Interviewer: What surface does this minibinder cover on the UPF0173 metal-dependent hydrolase STH3160 from Symbiobacterium thermophilum?

The target sequence is: MQIRYLGHSAFEITDGKWNLLIDPFITGNPACPVKAEELHPQYILVTHLHDDHVGDTVAIAKRTGATVITSFEGGQALAAQGVKVADMALGGKRRFDFGLVRVTLAFHGFGPTGGHACGFVIHIGGKRIYHAGDTALFSDMKLLNGVIEEPGIDVAMLPIGDNYTMGPEDAAVAVEWIRPKVVIPMHWGTFPVLVQDASGFAARVRETGASQPVVLRPGETYTL

The starting binder is: SEAEVRRLAEERRQLRRELADVAAGGDDPEEAERLQDRINEIMKRLLKIVPEDNAYAAFALFFI

Backbone model:
């Protein structure tokens, strides 16, 4: 199974049979090394409708026929643009051909369309992958450590950009609570207002022993 | 200026809608590329307007 970082909060996940995109901000993303037309997902997961997350979702979904997995309000907005939507809500679970998706809480402001930002736990290829979306630190993240997800999280993608999300210090606390096997920092370096270097986060995580930090550059792949 | 940032963000939103329509047709990759290039150019202009302390331009990059 492979996880490719596309910059900012954009990821491509495949088990060899199913190809998933998350928050495909590709066009206009100064960190992204690929073009949107190179991507061929069956499913696109969208954490919220800010431009730096929803990005090229509609264009890619219309070209490929991919089903968009997102919140109810996000789903209504995207379905109005003519894409296939599997809408969900905070705390819900749903089976898909690749496995299962749980919609997690996230604490982040509304986009221009209103609604609730979220994260996802994705069950694919026998692995549990947590993409936090944009969020503050919050104590219910502890539930991911063997309470609502058994045995726990294999890979977590956490924002570290600070200012609009968790910064590196708070994200390291999230790692201590979640204890994923691997943690990949995201939402850093893309714009000047964000944290520009993930090495401080990685050092904090190593010091705690709670997870293995894996810092990907855009275009790089983690194999698990 | 706020007016310029607003205008650029609105143009970016319109270009993404046009790109989605062209992608649905699937038969004009040159037009899709032109639209992507215009979006990228808007982002470059927004990044030049955003000093570290300009909250409105940062707002336009993320929220509108």
């Amino acid at each position: 199974m492979q996880i490719r970082y596309l910059g900012h909060s954009a990821f491509e996940i495949t088990d060899g049979k199913w190809n998933l995109l998350i928050d495909p901000f590709i066009t206009g993303n100064p960190a992204c090394p690929v073009k949107a037309e190179e991507l061929h997902p069956q499913y696109i997961l969208v954490t919220h409708l800010h431009d730096d997350h929803v990005g090229d979702t509609v264009a890619i979904a219309k070209r490929t026929g991919a089903t968009v997995i997102t919140s109810f309000e996000g789903g209504q907005a995207l379905a109005a643009q003519g894409v296939k939507v599997a809408d969900m809500a905070l705390g819900g679970k749903r089976r898909f051909d690749f496995g299962l998706v749980r919609v997690t809480l996230a604490f982040h402001g509304f986009g221009p369309t209103g609604g609730h930002a979220c994260g996802f736990v994705i069950h694919i290829g026998g692995k549990r992958i947590y993409h936090a979306g944009d969020t503050a630190l919050f104590s219910d993240m502890k539930l991911l450590n063997g309470v609502i997800e058994e045995p726990g999280i294999d890979v977590a993608m956490l924002p570290i950009g600070d200012n609009y999300t968790m910064g590196p210090e708070d994200a390291a606390v999230a790692v201590e609570w979640i204890r994923p096997k691997v943690v990949i920092p995201m939402h850093w370096g893309t714009f000047p207002v964000l944290v520009q270097d993930a090495s401080g986060f990685a050092a904090r995580v190593r010091e705690t022993g709670a997870s293995q930090p894996v810092v990907l550059r855009p275009g790089e792949t983690y194999t698990l | 200026s706020e007016a310029e940032v607003r205008r650029l963000a609105e143009e970016r939103r319109q270009l993404r809608r046009e790109l989605a329509d062209v992608a649905a047709g699937g038969d004009d990759p040159e037009e899709a590329e032109r639209l992507q290039d215009r979006i990228n150019e808007i982002m470059k202009r927004l990044l030049k307007i955003v000093p570290e302390d300009n909250a409105y331009a940062a707002f336009a990059l993320f929220f509108i």

Designer: Mostly loops, mixing acidic, aromatic and aliphatic side chains, with some helical surface alongside. The binder meets it with three helices and a short tail. Every structure and outcome here comes from computation, not measurement.

Interviewer: Each step is compared with the template, the best design so far. What does Q36R do in the binder's second helix?

Designer: Computed binding goes up slightly, making this the template. Arginine still rests against target T27 and replaces a hydrogen bond to target E37 with a salt bridge. The target's nearby K35, also positive, may limit the benefit.

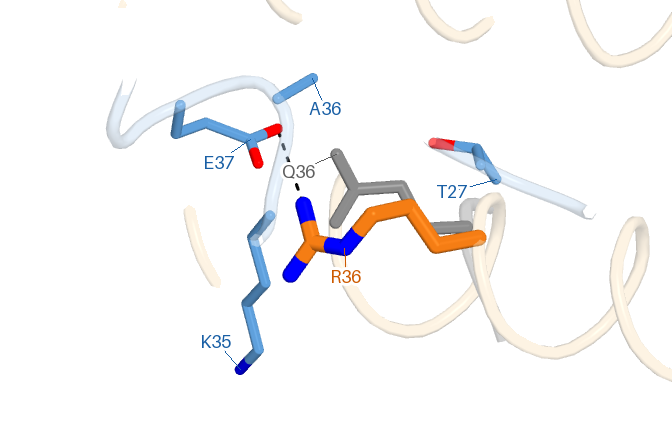
Q36R, with the old side chain gray, the new one orange, and target residues including T27, K35 and E37 blue. In every panel, a dashed line is a polar contact in that particular model; a bond that most other predictions lack is treated as absent in the text.

Interviewer: And F62S, in the third helix?

Designer: It is predicted to bind worse. Phenylalanine only grazes target H50 in this template, yet with serine the binder cannot be placed reliably. The ring may help support the binder's own structure.

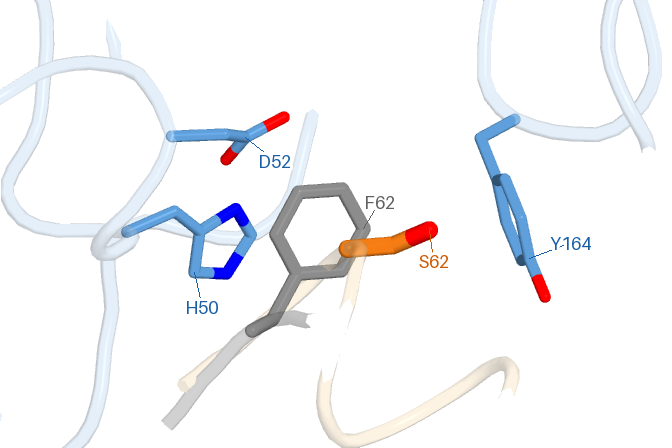
F62S with target H50, D52 and Y164.

Interviewer: What about its neighbor, L61Y?

Designer: That change is computed to be unfavorable. Neither side chain touches the target consistently, so the effect seems indirect. Binder R16 loses its salt bridge to target D51, and binder A23 leaves target A59.

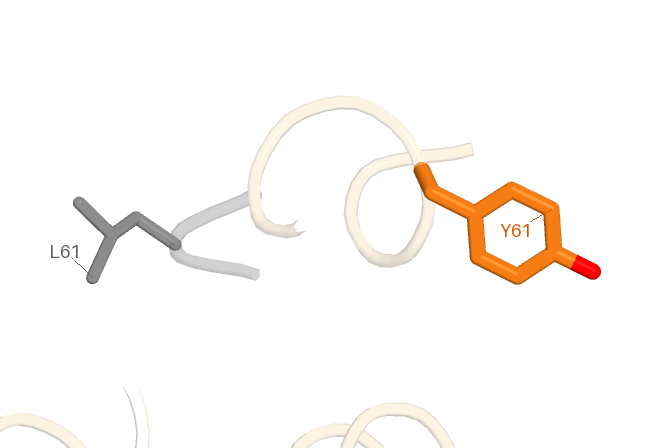
L61Y, with the old binder laid onto the new pose.

Interviewer: How does I64Y fare, at the tip of the tail?

Designer: Computed binding is about level, and the template stays. Isoleucine brushes target P112, while tyrosine finds no lasting partner. Elsewhere, binder L47 replaces binder M43 against target F191.

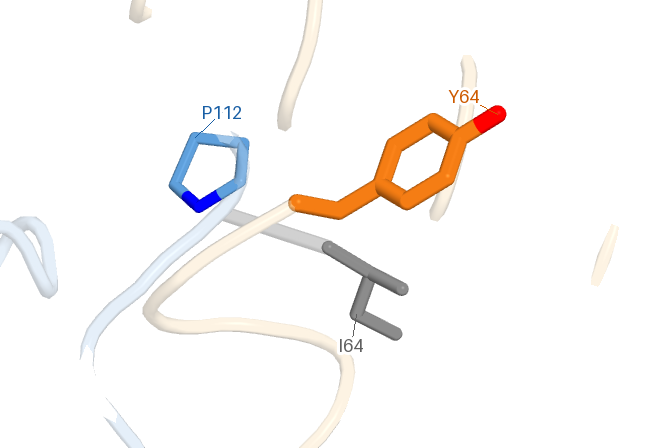
I64Y with target P112.

Interviewer: Back at binder position 61, what does L61E do?

Designer: It is predicted to bind slightly better and is carried forward. Glutamate, like leucine, holds no consistent contact, but the binder shifts. Its R13 gains a salt bridge to target D51, and its R12 takes over from R16 in hydrogen bonding to the backbone of target T27. That rearrangement may explain the gain.

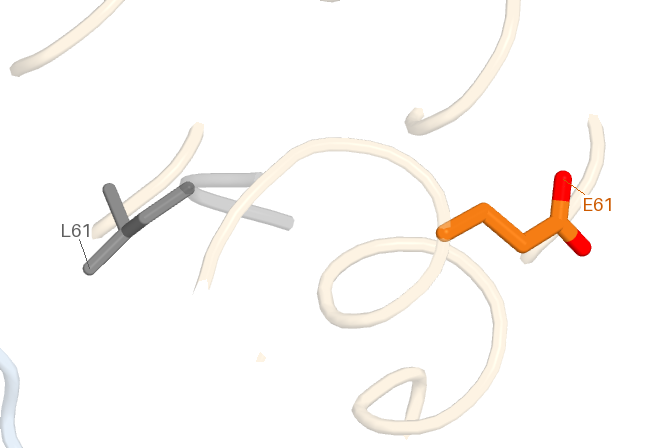
L61E, with the old binder laid onto the new pose.

Interviewer: And R16H, in the first helix?

Designer: Computed binding goes up, so histidine joins the template. The contacts don't explain why: a salt bridge to target D51 gives way to faint contact with target T27, G55 and D56, and binder R12 loses its new hydrogen bond.

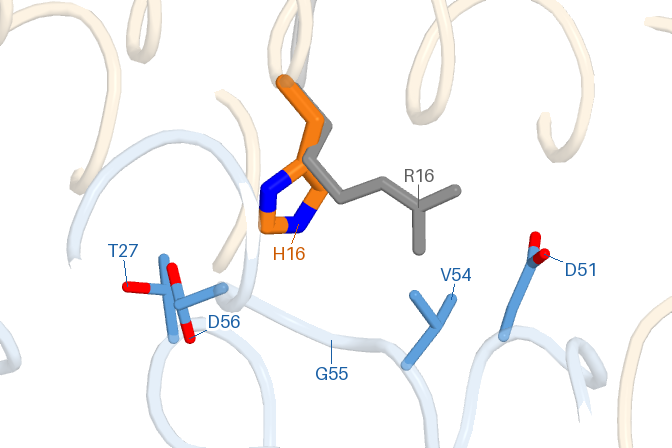
R16H with target T27, D51, G55 and D56.

Interviewer: The next step pairs A24Y in the first helix with A60F in the third. What happens?

Designer: The pair is predicted to bind far worse. Tyrosine lies against target K62 as alanine does, while phenylalanine keeps target Y164 and reaches V193. Binder Y56 loses that same V193, and binder E33 loses its salt bridge to target K35. Crowding is plausible, but neither change can be blamed alone.

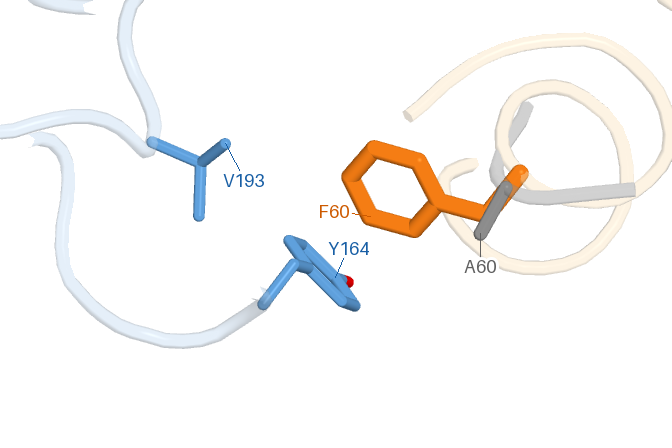
A60F with target Y164 and V193.

Interviewer: What about I64G?

Designer: Computed binding goes down sharply. In the current template, isoleucine sits against target Y164 while its backbone hydrogen bonds to target D52. Glycine keeps that bond and adds one to target H108, but has no side chain to cover Y164. Binder R13 and E33 also lose their salt bridges. Backbone bonding apparently cannot replace nonpolar bulk here.

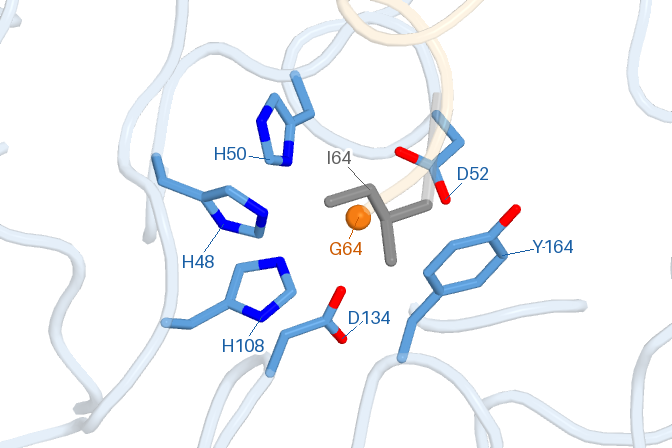
I64G with target D52, H108 and Y164.

Interviewer: And F63Y, also in the tail?

Designer: It is computed to be unfavorable. Both rings lie against target D51 and D52, though binder E33 loses its pairing with target K35. The added hydroxyl may be costly to bury without a hydrogen bond partner.

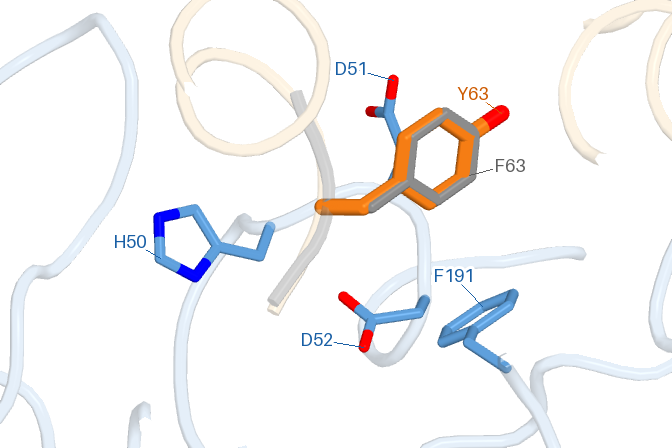
F63Y with target H50, D51, D52 and F191.

Interviewer: What does R13N do in the first helix?

Designer: It is predicted to bind about equally, so arginine stays. Asparagine trades the packing and salt bridge at target D51 for a hydrogen bond, suggesting that a neutral donor can also satisfy this carboxylate. Binder I64 gains contact with target H187 and L194, which may compensate too.

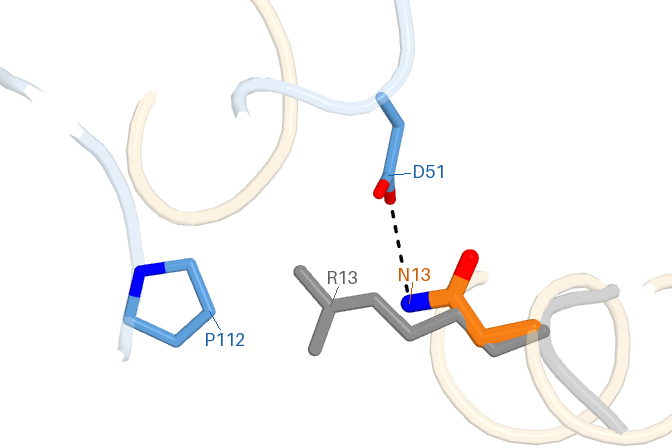
R13N with target D51 and P112.

Interviewer: How about A24Q together with F63R?

Designer: That step is computed to be strongly unfavorable. The template's alanine touches target K62 and its phenylalanine touches target D51 and D52, but the variant has no dependable placement. Arginine near aspartates sounds attractive, yet no salt bridge can be claimed, and the two changes cannot be separated.

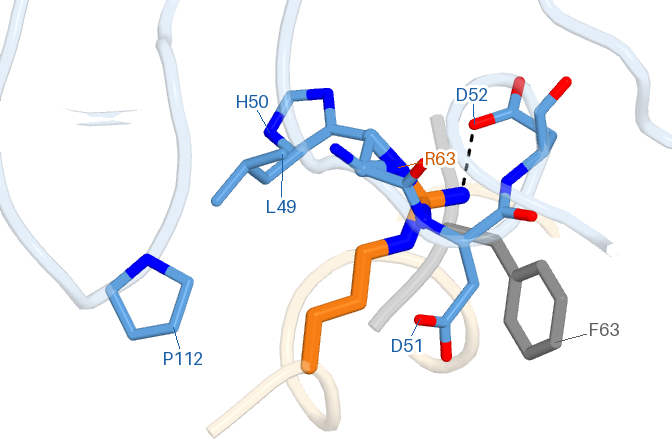
F63R with target H50, D51 and D52, the old binder laid onto the new pose.

Interviewer: And Y56W, in the third helix, with I64L?

Designer: This design is predicted to bind better and becomes the template. Tyrosine contacts target V193, whereas the broader tryptophan spans target F191, P192 and V193. Leucine keeps isoleucine's contacts, adds target F191 and L194, and gains a backbone hydrogen bond to target H108. Fuller coverage of this hydrophobic patch probably helps, though each change's share is unknown.

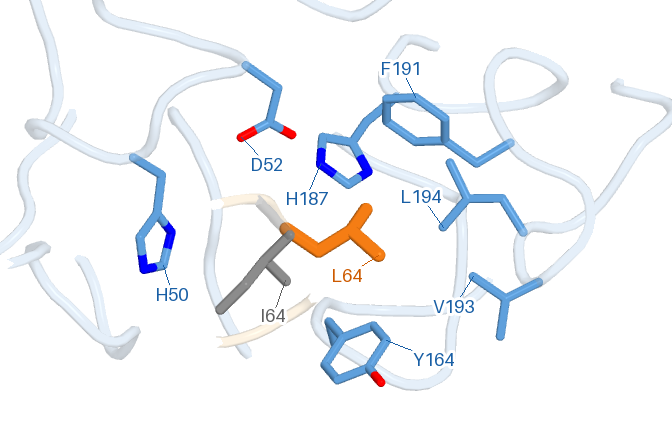
I64L with target D52, Y164, F191 and L194.

Interviewer: What comes of L19Y, in the first helix?

Designer: Computed binding goes down slightly. Leucine only skims target D56 and A59, while tyrosine presses against target A59 and E37 and hydrogen bonds to the latter. Those added contacts don't account for the decline.

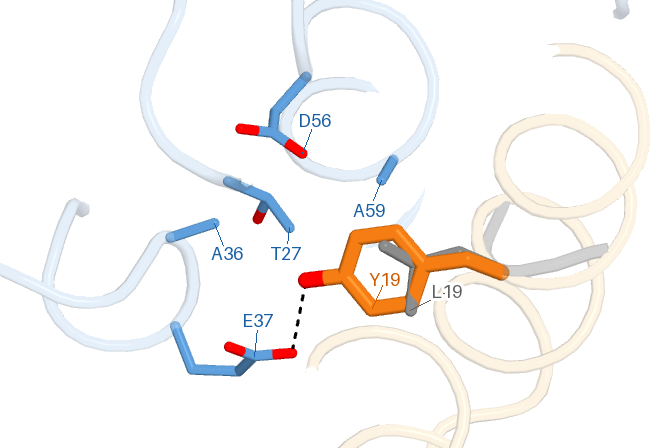
L19Y with target E37, D56 and A59.

Interviewer: And A60M?

Designer: It is predicted to bind worse. Methionine meets target Y164 as alanine does, but binder W56 loses target F191 and P192. The longer side chain may push the tryptophan, one helical turn away, off part of its patch.

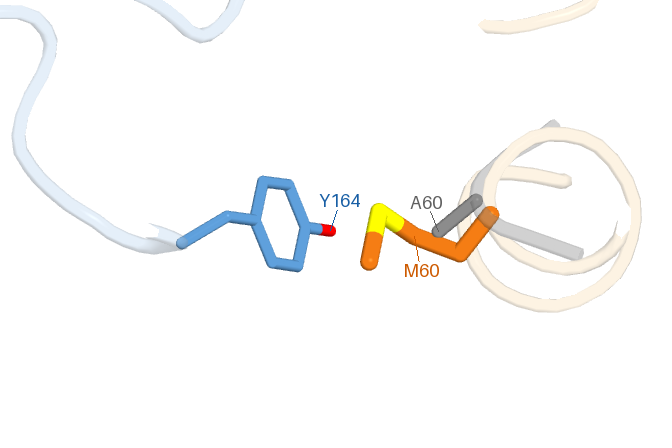
A60M with target Y164.

Interviewer: What about R13I?

Designer: The change is computed to be unfavorable. Isoleucine still touches target D51 but cannot form the salt bridge, and binder R12 stops packing there. Since asparagine is tolerated, this position seems to need a polar partner for the aspartate.

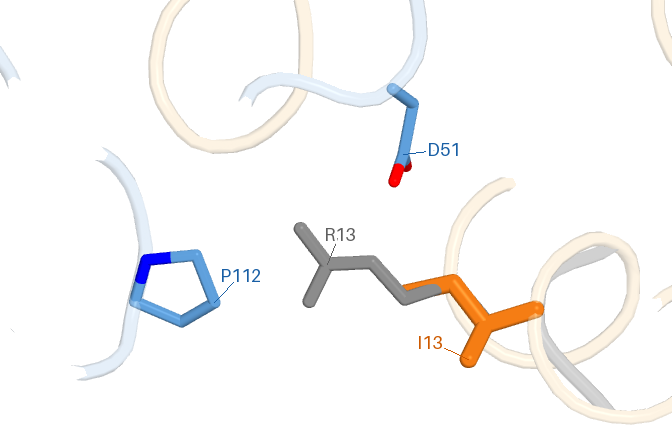
R13I with target D51 and P112.

Interviewer: R36Q restores the starting residue. How does it compare?

Designer: Computed binding is essentially unchanged, and the template keeps arginine. Glutamine retains target T27 and hydrogen bonds to target E37 in place of the salt bridge. Arginine's earlier slight advantage isn't evident in this setting.

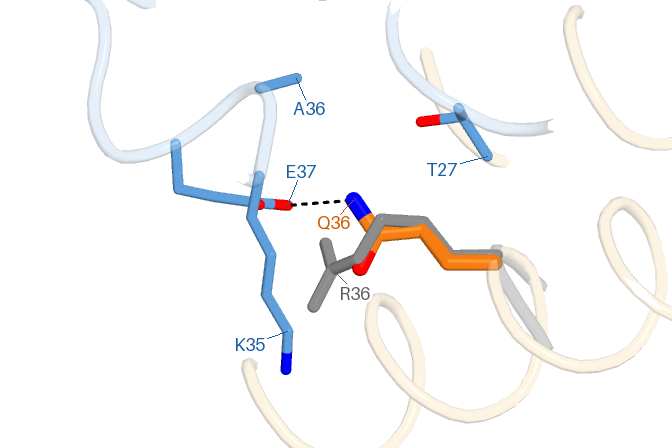
R36Q with target T27, K35 and E37.

Interviewer: And D21Y, in the first helix?

Designer: It is computed to be neutral and isn't kept. Aspartate's salt bridge to target K62 disappears, and tyrosine makes no stable contact in return, so that bridge probably contributes little.

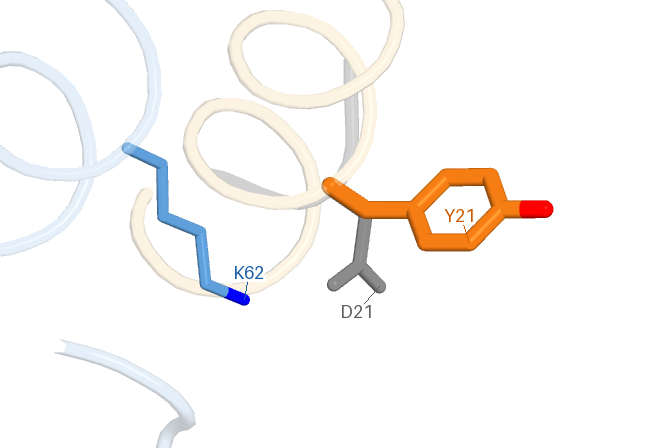
D21Y with target K62.

Interviewer: Which design comes out best?

Designer: The one carrying R16H, Q36R, Y56W, L61E and I64L. It is predicted to bind far better than the start, with a confidently modelled interface.

Its sequence is: SEAEVRRLAEERRQLHRELADVAAGGDDPEEAERLRDRINEIMKRLLKIVPEDNAWAAFAEFFL

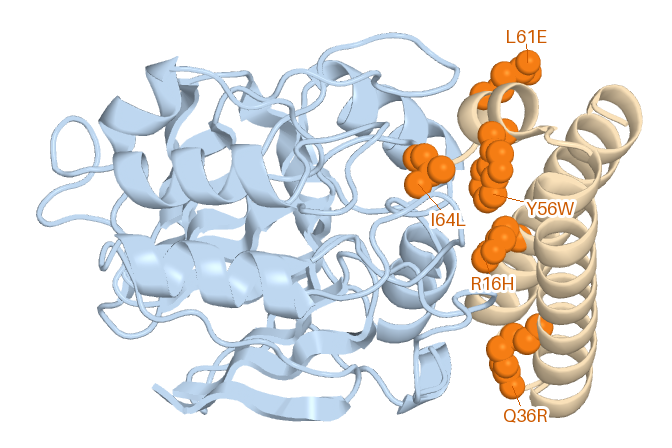
The whole final complex, with the target pale blue, the binder pale orange and side chains that differ from the start as orange spheres.

Interviewer: So what does this target want from a binder?

Designer: The predictions favor fitted nonpolar coverage of the target's Y164 and its loop from F191 to L194. Binder W56 and L64 supply it together, supported by L47 and F59, with a small alanine at 60. Phenylalanine is preferred at binder 62 and 63, where the chain runs past target D51 and D52.

Target D51 is also met by binder R12 and by a hydrogen bond donor, charged or neutral, at binder 13. Either arginine or glutamine at binder 36 suits target T27 and E37. Histidine at binder 16 and, slightly, glutamate at 61 are favored for less clear reasons.

The predictions argue against enlarging binder position 60, stripping the side chain from 64, placing serine at 62 or isoleucine at 13, and putting tyrosine at 61, 63 or, more mildly, 19.